The target was an acylphosphatase from Bacillota: MTFKKKLRKFQNNYVSNKVKNTVIPKFKTSPIVRKKIIFSGKVQKVGFRFETFELANKLELKGYVKNTNNNTVELEVQGEEERIDFLIKNMINLKRAKVVDVEIVEIPLLEDESDFIIIKG

The starting binder was a nanobody, numbered sequentially along its chain rather than by an antibody scheme: QVQLQESGGGLVQAGGSLRLSCAASGSLSDQLTVGWYRQAPGKEREFVAGIDLLDNTDYADSVKGRFTISRDNAKNTVYLQMNSLKPEDTAVYYCAVSNRWSRFGISRSESAYPYWGQGTQVTVSS

In silico complex, binder last:
Amino acid sequence: MTFKKKLRKFQNNYVSNKVKNTVIPKFKTSPIVRKKIIFSGKVQKVGFRFETFELANKLELKGYVKNTNNNTVELEVQGEEERIDFLIKNMINLKRAKVVDVEIVEIPLLEDESDFIIIKG
Amino acid sequence: QVQLQESGGGLVQAGGSLRLSCAASGSLSDQLTVGWYRQAPGKEREFVAGIDLLDNTDYADSVKGRFTISRDNAKNTVYLQMNSLKPEDTAVYYCAVSNRWSRFGISRSESAYPYWGQGTQVTVSS
């Protein structure tokens, strides 16, 4: 196992424990929506996608997260709006990263999406 | 789509107060930045105040200390409290919403705001 693989495994374990211990508030019922979100800044190679994945699953959201060729992170997420808002605010405040810009667009729902995944580039 | 409805305009004497409301329909995530603009007859529309999703605020120099912008996420509504009103505050006031957030500040450029309300008239008599 290379040094980079050991570091990534350690970082993933840290993120998993952090998200496991995150207190999820009680959400009021809200409409099911789908959003496409672009995070810009220091957001690649800092465990951003893995934390998004872990938190989205804990929030029972569906969709995907991936790195882009423009040094941004692309997120499509579907579920209750209040849960999506919580996810976005947590990712903006992530100390390990430096989010400097966020753009959001509402997009059509997908009917047959069963999980939240990381798309590798 | 975001639909915006301003309310709270009207006629008031100089020194009085009004509270404008901007109620948005649709998603909370689409209101990452909200701005108030105003346009007096024969003048260019100008920035008044703005608030972002983290409740950072910005104010035009002409309204600092007199106007306060705030947000009530539970009601999906942004307010502009206008105190110590002057005749030069007379204008149509517009609510504008952006689907972008930036840590470098709230944009005062109209082009940063794709969604606009119809406006509410504020008239301040001397």

The site ran along a target strand from V99 to E106, taking in the loop residue K98, the strand residue K35 and a helical face formed by E81, D85, I88, K89 and I92. The nanobody's CDR3 paired backbone to backbone with the V99 to E106 strand, CDR1 sat near K35 and E81, and CDR2 met the helix.

All structures and binding effects here were computed, and would need experiments to confirm them. Each mutant was built on the current lead, initially the starting nanobody, and compared with it. Mutations always refer to the binder.

## S29R/R100E

S29R/R100E was predicted to destabilize the complex severely, and no reliable binding pose emerged. In CDR1, S29 had rested against target I104. In CDR3, R100 had formed salt bridges with target D101 and E103. Glutamate would put a negative charge beside those acids, a plausible cause of the loss, although the two mutations were not separated.

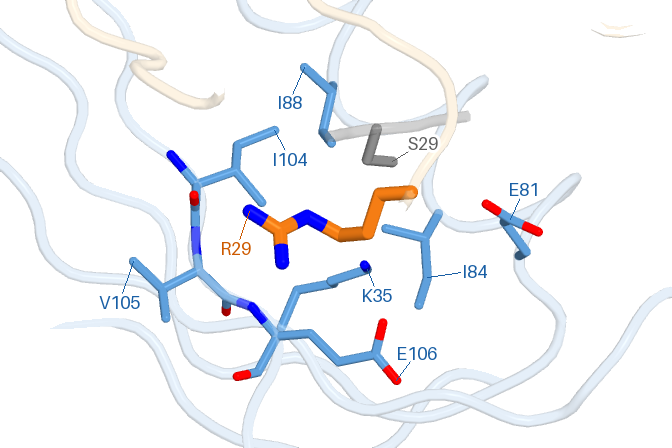
S29R, laid onto the earlier pose, near target K35, E81 and I104, with the old side chain gray, the new one orange and target residues blue. Dashes in these pictures mark polar contacts in a single prediction; only those that persist from model to model count as bonds in the text.

## L54R/F104W

With L54R/F104W, the modelled interaction got much weaker. L54 in CDR2 had only grazed target I92, while F104 in CDR3 lay against target V100. A charge near the first hydrophobic residue or a larger ring at the second may have fitted poorly, but the mutant's placement was too uncertain to tell.

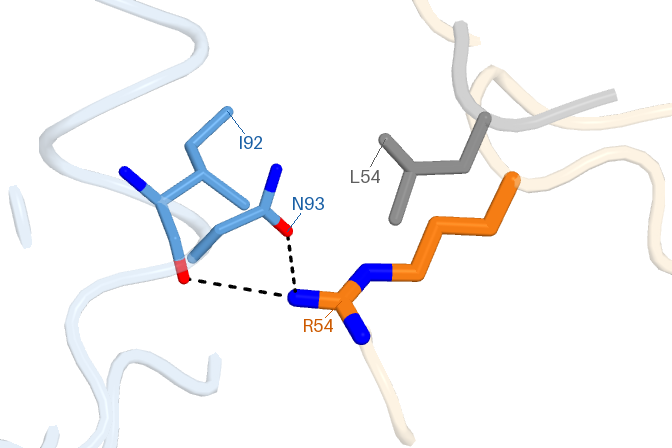
L54R beside target I92 and N93.

## L28T/S102D

L28T/S102D was expected to hurt binding. In CDR1, T28 kept the backbone hydrogen bond to target E81 and added another, and binder S29 settled against target K35. In CDR3, D102 only brushed target V100 and D101, as the serine had. The contacts did not explain the decline, though an aspartate so near the target's D101 may have been unwelcome.

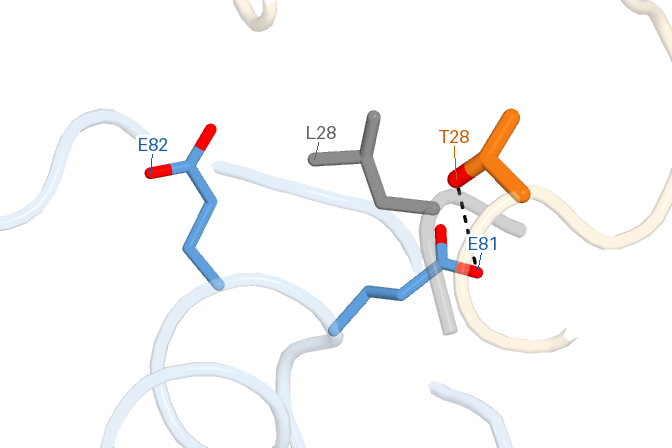
L28T next to target E81 and E82.

## L28M/N99I

The modelled interaction weakened with L28M/N99I. M28 lost the backbone bond to target E81, and its neighbor S27 let go of target K35. In CDR3, I99 preserved the backbone pairing with target I104, but its nonpolar side chain could not replace asparagine's extra hydrogen bond to that backbone. Losses in either loop could have contributed.

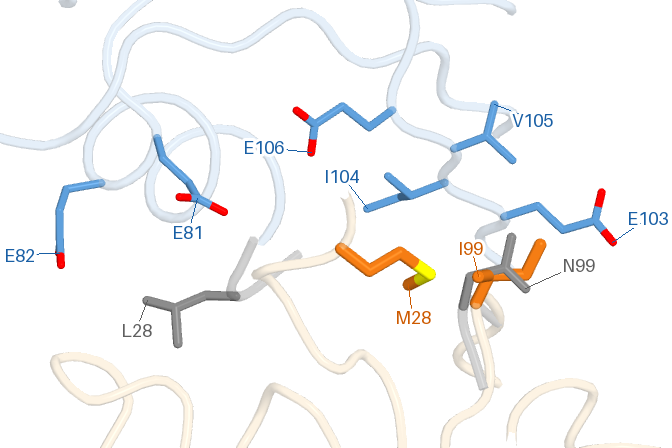
N99I and L28M with target E81, E82 and E103 through E106.

## N99E/R103I

N99E/R103I was predicted to be harmful and left no dependable pose. Binder N99 had bonded to target I104, and glutamate would bring a negative charge close to target E103. Binder R103 had paired with the backbone of target V100 and leaned on V100 and K98. Isoleucine would remove the charge clash with K98, but might lack the reach for that packing.

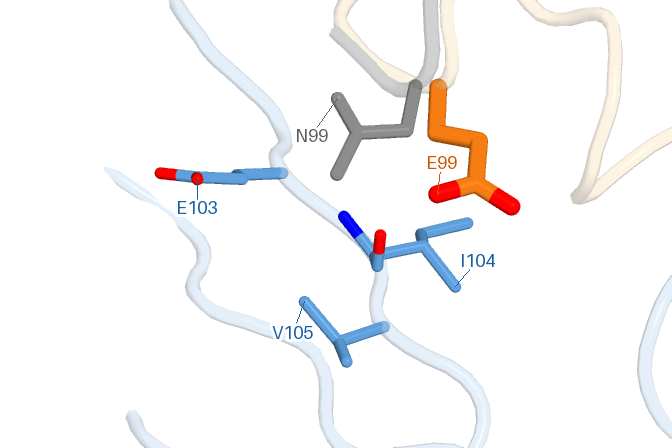
N99E alongside target E103, I104 and V105.

## W101N

On its own, W101N was predicted to be very harmful, and the binder could no longer be placed with confidence. This CDR3 tryptophan had nestled among target I92, V99, V100 and V102 while its backbone bonded to V102. A small, polar asparagine would cover little of that greasy patch between helix and strand, which suggested that the tryptophan was an anchor.

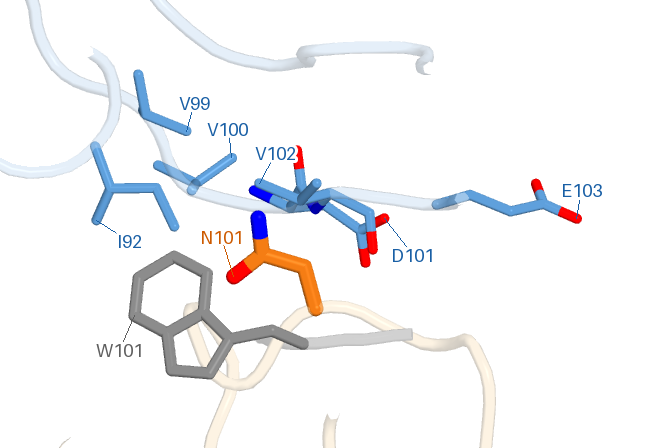
W101N, laid onto the earlier pose, among target I92, V99, V100 and V102.

## L28E/R100H

L28E/R100H made the modelled interaction far weaker, with no trustworthy pose. Glutamate introduced an acid where the binder's backbone had bonded to target E81, itself acidic. Histidine, shorter than arginine and mostly uncharged, would be a poor partner for target D101 and E103. Both changes probably suited this negative surface badly.

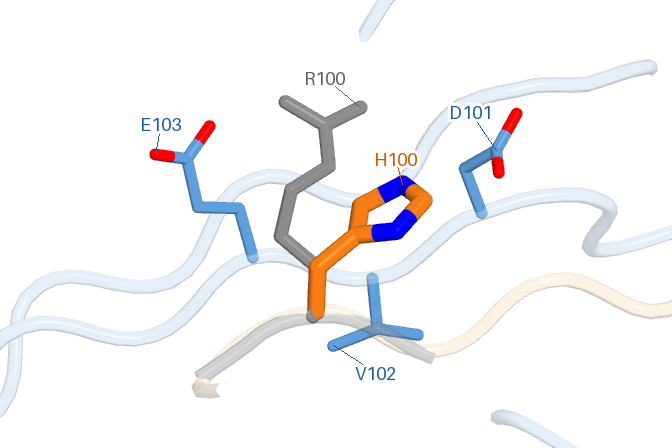
R100H facing target D101, V102 and E103.

## Q31M

Q31M was predicted to be harmless but no help, so the lead stayed unchanged. Neither side chain at this CDR1 position made lasting contact with the target. The backbone bond from binder L28 to target E81 disappeared without evident cost, suggesting that it was dispensable.

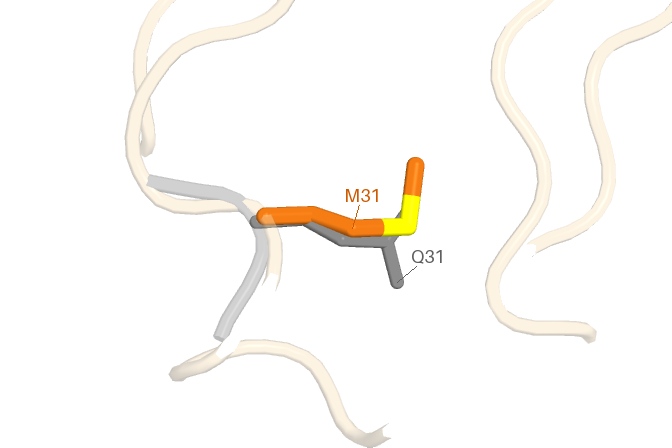
Q31M, with no target residue close enough to be drawn.

## S27K/L28Y

S27K/L28Y left the modelled interaction about where it was and was not kept. K27 gave up the serine's hydrogen bonds to target K35 and E81, while Y28 exchanged the backbone bond to E81 for packing against target E106. This end of CDR1 appeared able to meet the target in more than one way.

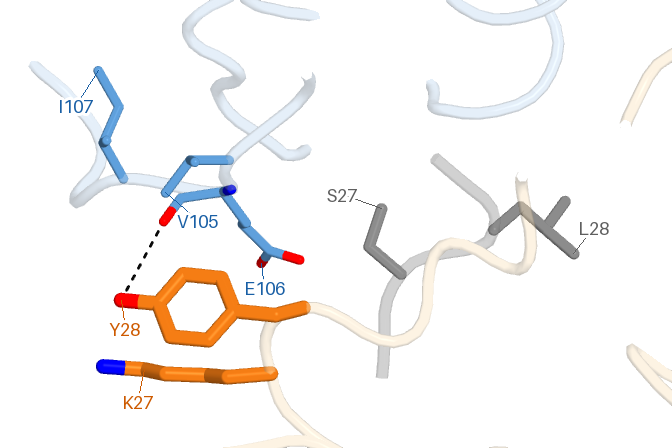
L28Y and S27K near target V105, E106 and I107, with the old binder laid onto the new pose.

## R100N/R103W

R100N/R103W was expected to hurt badly, and its pose was unresolved. Neutral asparagine could not reproduce the salt bridges to target D101 and E103, and tryptophan put a rigid ring where a flexible arginine had lain along target K98 and V100. Losing R100 again coincided with a steep drop, though R103W may have shared the blame.

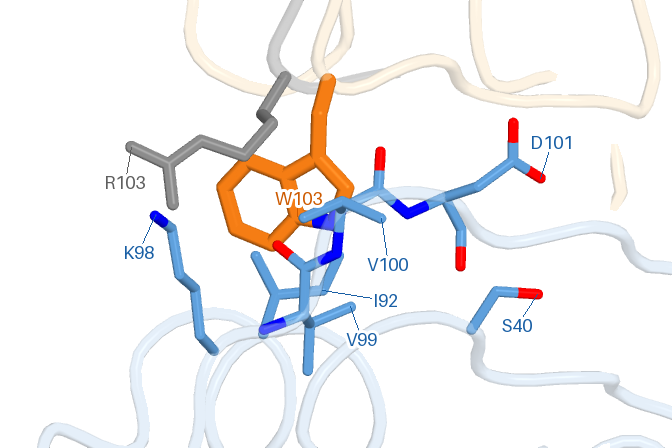
R103W, laid onto the earlier pose, near target I92, K98 and V100.

## S29V/R100V

For S29V/R100V, the prediction was a strongly destabilized complex with no settled pose. Valine seemed chemically reasonable at position 29, beside target I104, but at position 100 it offered nothing to the target's acids. Acidic, aromatic, polar and hydrophobic replacements for R100 had now all fared very poorly. Each came with another mutation, yet the lost salt bridges were the simplest shared explanation.

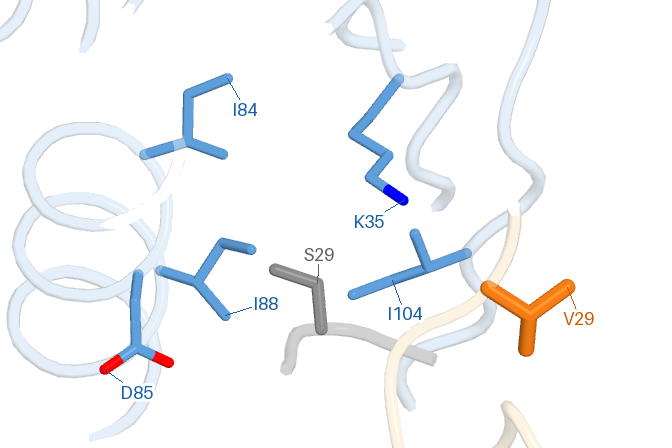
S29V, laid onto the earlier pose, near target K35, I88 and I104.

## D30T/W101L

D30T/W101L weakened the modelled interaction. In CDR1, T30 lost the aspartate's salt bridge to target K35, along with its unfavorable closeness to target E106, and L28 lost its bond to target E81. L101 held the backbone bond to target V102 but none of the tryptophan's packing. Being hydrophobic was apparently not enough here, although D30T complicated that reading.

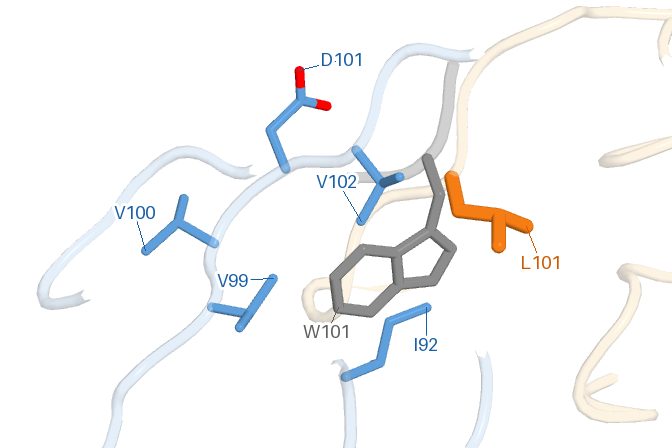
W101L against target I92 and V99 through V102.

## D55G/F104Y

D55G/F104Y was predicted to stabilize the complex, and it became the current lead. The contacts gave no clear reason: position 55 in CDR2 had no stable target contact before or after, and Y104 lay on target V100 just as phenylalanine had. Glycine may have relaxed the loop or helped by removing a charge, or the tyrosine may have contributed.

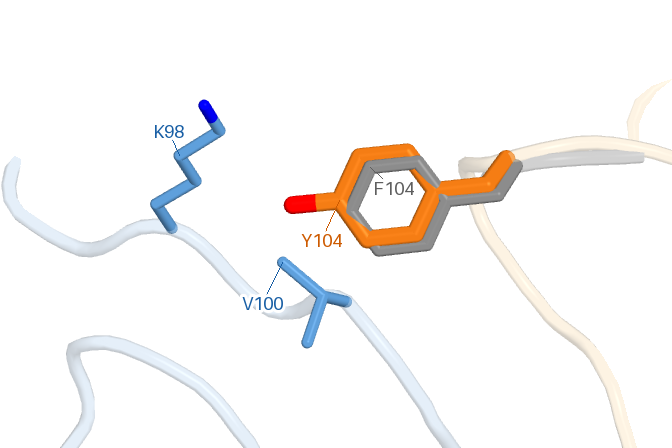
F104Y beside target K98 and V100.

## Y104L

Y104L made little difference to predicted binding, and the lead kept its tyrosine. Leucine no longer held steady against target V100, so that packing seemed to matter little. This hinted that the preceding gain owed more to D55G, though that mutation was never tried alone.

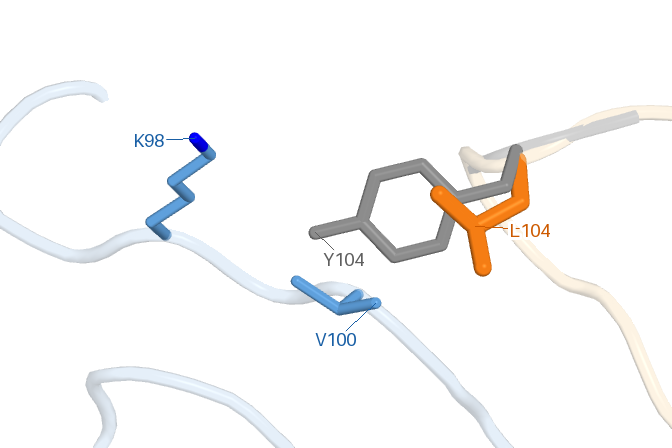
Y104L with target K98 and V100.

## D30S/L53M

The modelled interaction got much stronger with D30S/L53M, and both mutations were carried forward. S30 replaced the salt bridge to target K35 with a hydrogen bond and removed the negative charge near target E106. Around it, binder S27 released K35, while S29 moved from target I104 to E81 and also bonded to K35. In CDR2, M53 packed against target I88 and I92, where leucine had touched K89 and I92.

Less repulsion and a flexible side chain that reached the helix's hydrophobic face could both have helped. Threonine at position 30 had also removed the charge, but had made no bond to K35 and was paired with the loss of W101.

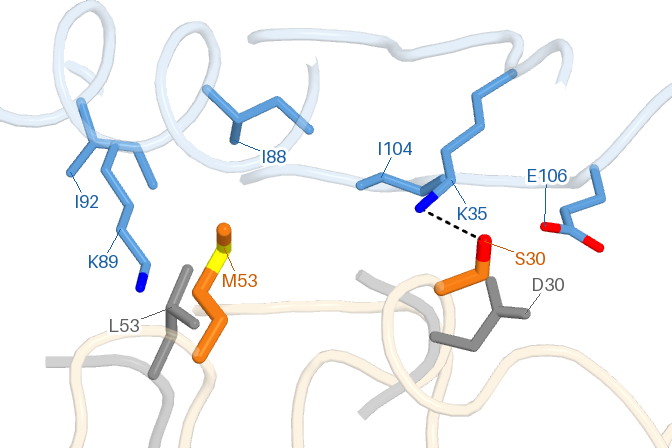
D30S and L53M with target K35, I88, K89, I92, I104 and E106.

## L32P

L32P was predicted to be helpful and joined the lead. In CDR1, proline kept the leucine's contact with target I104 but gave up V102. Binder R103 also lost a hydrogen bond that the preceding lead had made to the backbone of target I92, and sat close to the like-charged K98. These changes did not account for the gain; proline may instead have stiffened CDR1 in a useful shape.

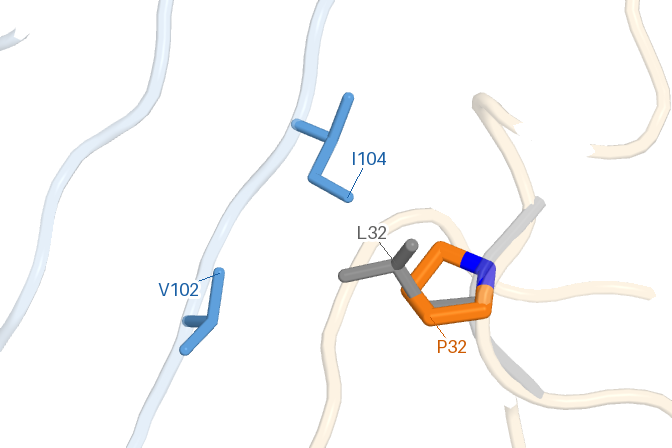
L32P next to target V102 and I104.

## W101I/S102I

W101I/S102I was predicted to be very harmful. I101 retained the backbone bond to target V102 but lost the packing on I92, V99 and V102, while I102 merely skimmed target V100. CDR1 also lost contacts with target E81 and K35. New contacts from binder M53 to target D85 and from R103 to target I92 evidently did not compensate. As with asparagine and leucine, the likeliest problem was a side chain too small to stand in for tryptophan.

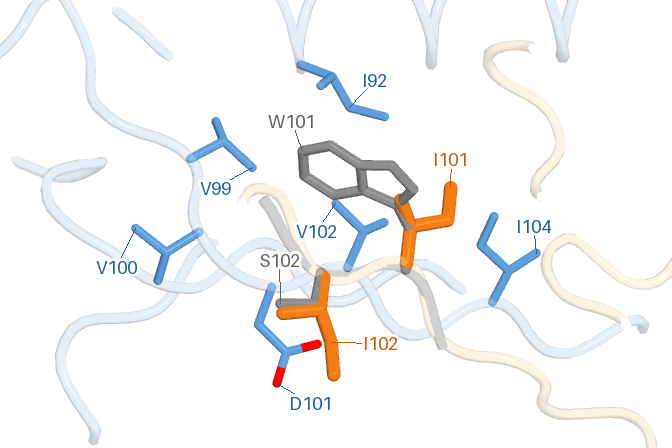
W101I and S102I among target I92, V99 through V102, and I104.

## S29R/N99V

With S29R/N99V, predicted binding was essentially unchanged, and the lead stood. R29 formed salt bridges with target E81 and E106. V99 kept the backbone pairing with target I104 and traded asparagine's extra hydrogen bond for packing on target E103 and V105. Binder S27 switched from target E81 to the backbone of E106, while M53 lost target I88 and W101 lost target V99.

Gains and losses may have cancelled. Arginine was tolerated at position 29 in this background, which pointed further toward R100E as the trouble in S29R/R100E.

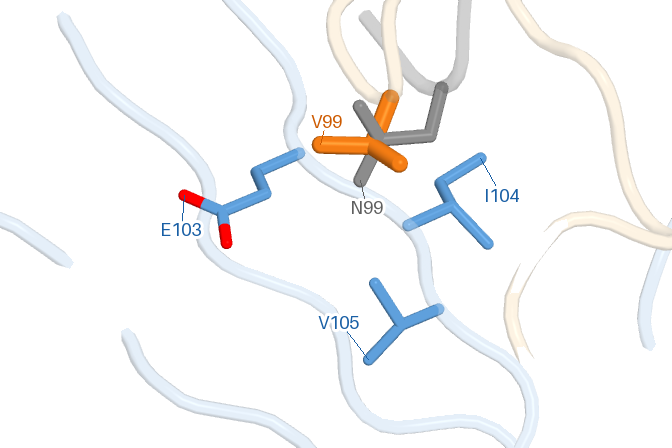
N99V along target E103, I104 and V105.

## The final design

The best design carried D30S/L32P/L53M/D55G/F104Y. Its modelled interaction was much stronger than the starting nanobody's, and its interface was predicted with confidence.

Its sequence was: QVQLQESGGGLVQAGGSLRLSCAASGSLSSQPTVGWYRQAPGKEREFVAGIDMLGNTDYADSVKGRFTISRDNAKNTVYLQMNSLKPEDTAVYYCAVSNRWSRYGISRSESAYPYWGQGTQVTVSS

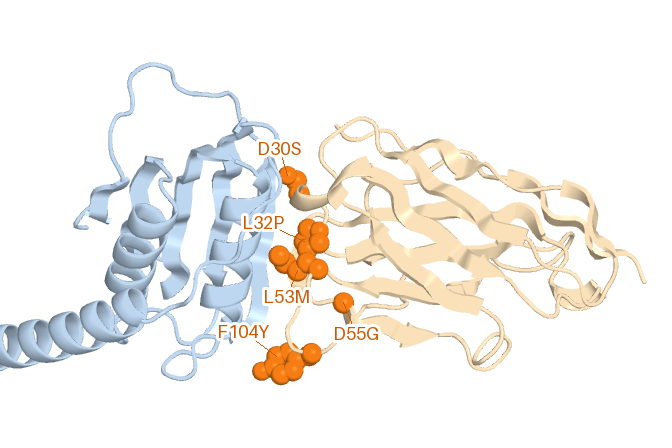
The whole final complex, with the target pale blue, the binder pale orange and the side chains that differ from the start shown as orange spheres.

## What this target wants

The predictions favored a CDR3 whose backbone paired with target V100, V102 and I104 through binder positions 103, 101 and 99. Two side chains appeared to carry that interface: a large aromatic, W101, covering target I92, V99 and V102, and a long, positive R100 bridging target D101 and E103. Every mutant that replaced either fared worse in the models. Asparagine at 99 and arginine at 103 were reasonable to keep, on less direct evidence.

Around that core, the predictions favored a small, neutral hydrogen-bonding residue at binder position 30 facing target K35, together with a flexible hydrophobic residue at 53 against target I88. Proline at 32, beside target I104, was favored in its own right, and glycine at 55 in combination with tyrosine at 104. Binder positions 27, 28, 29, 31 and 104 each accepted some change.

The models argued against shrinking W101, removing the charge of R100, or adding acids near the target's E81, D101, E103 and E106. Extra contacts alone were a poor guide, since new hydrogen bonds and salt bridges did not reliably strengthen predicted binding.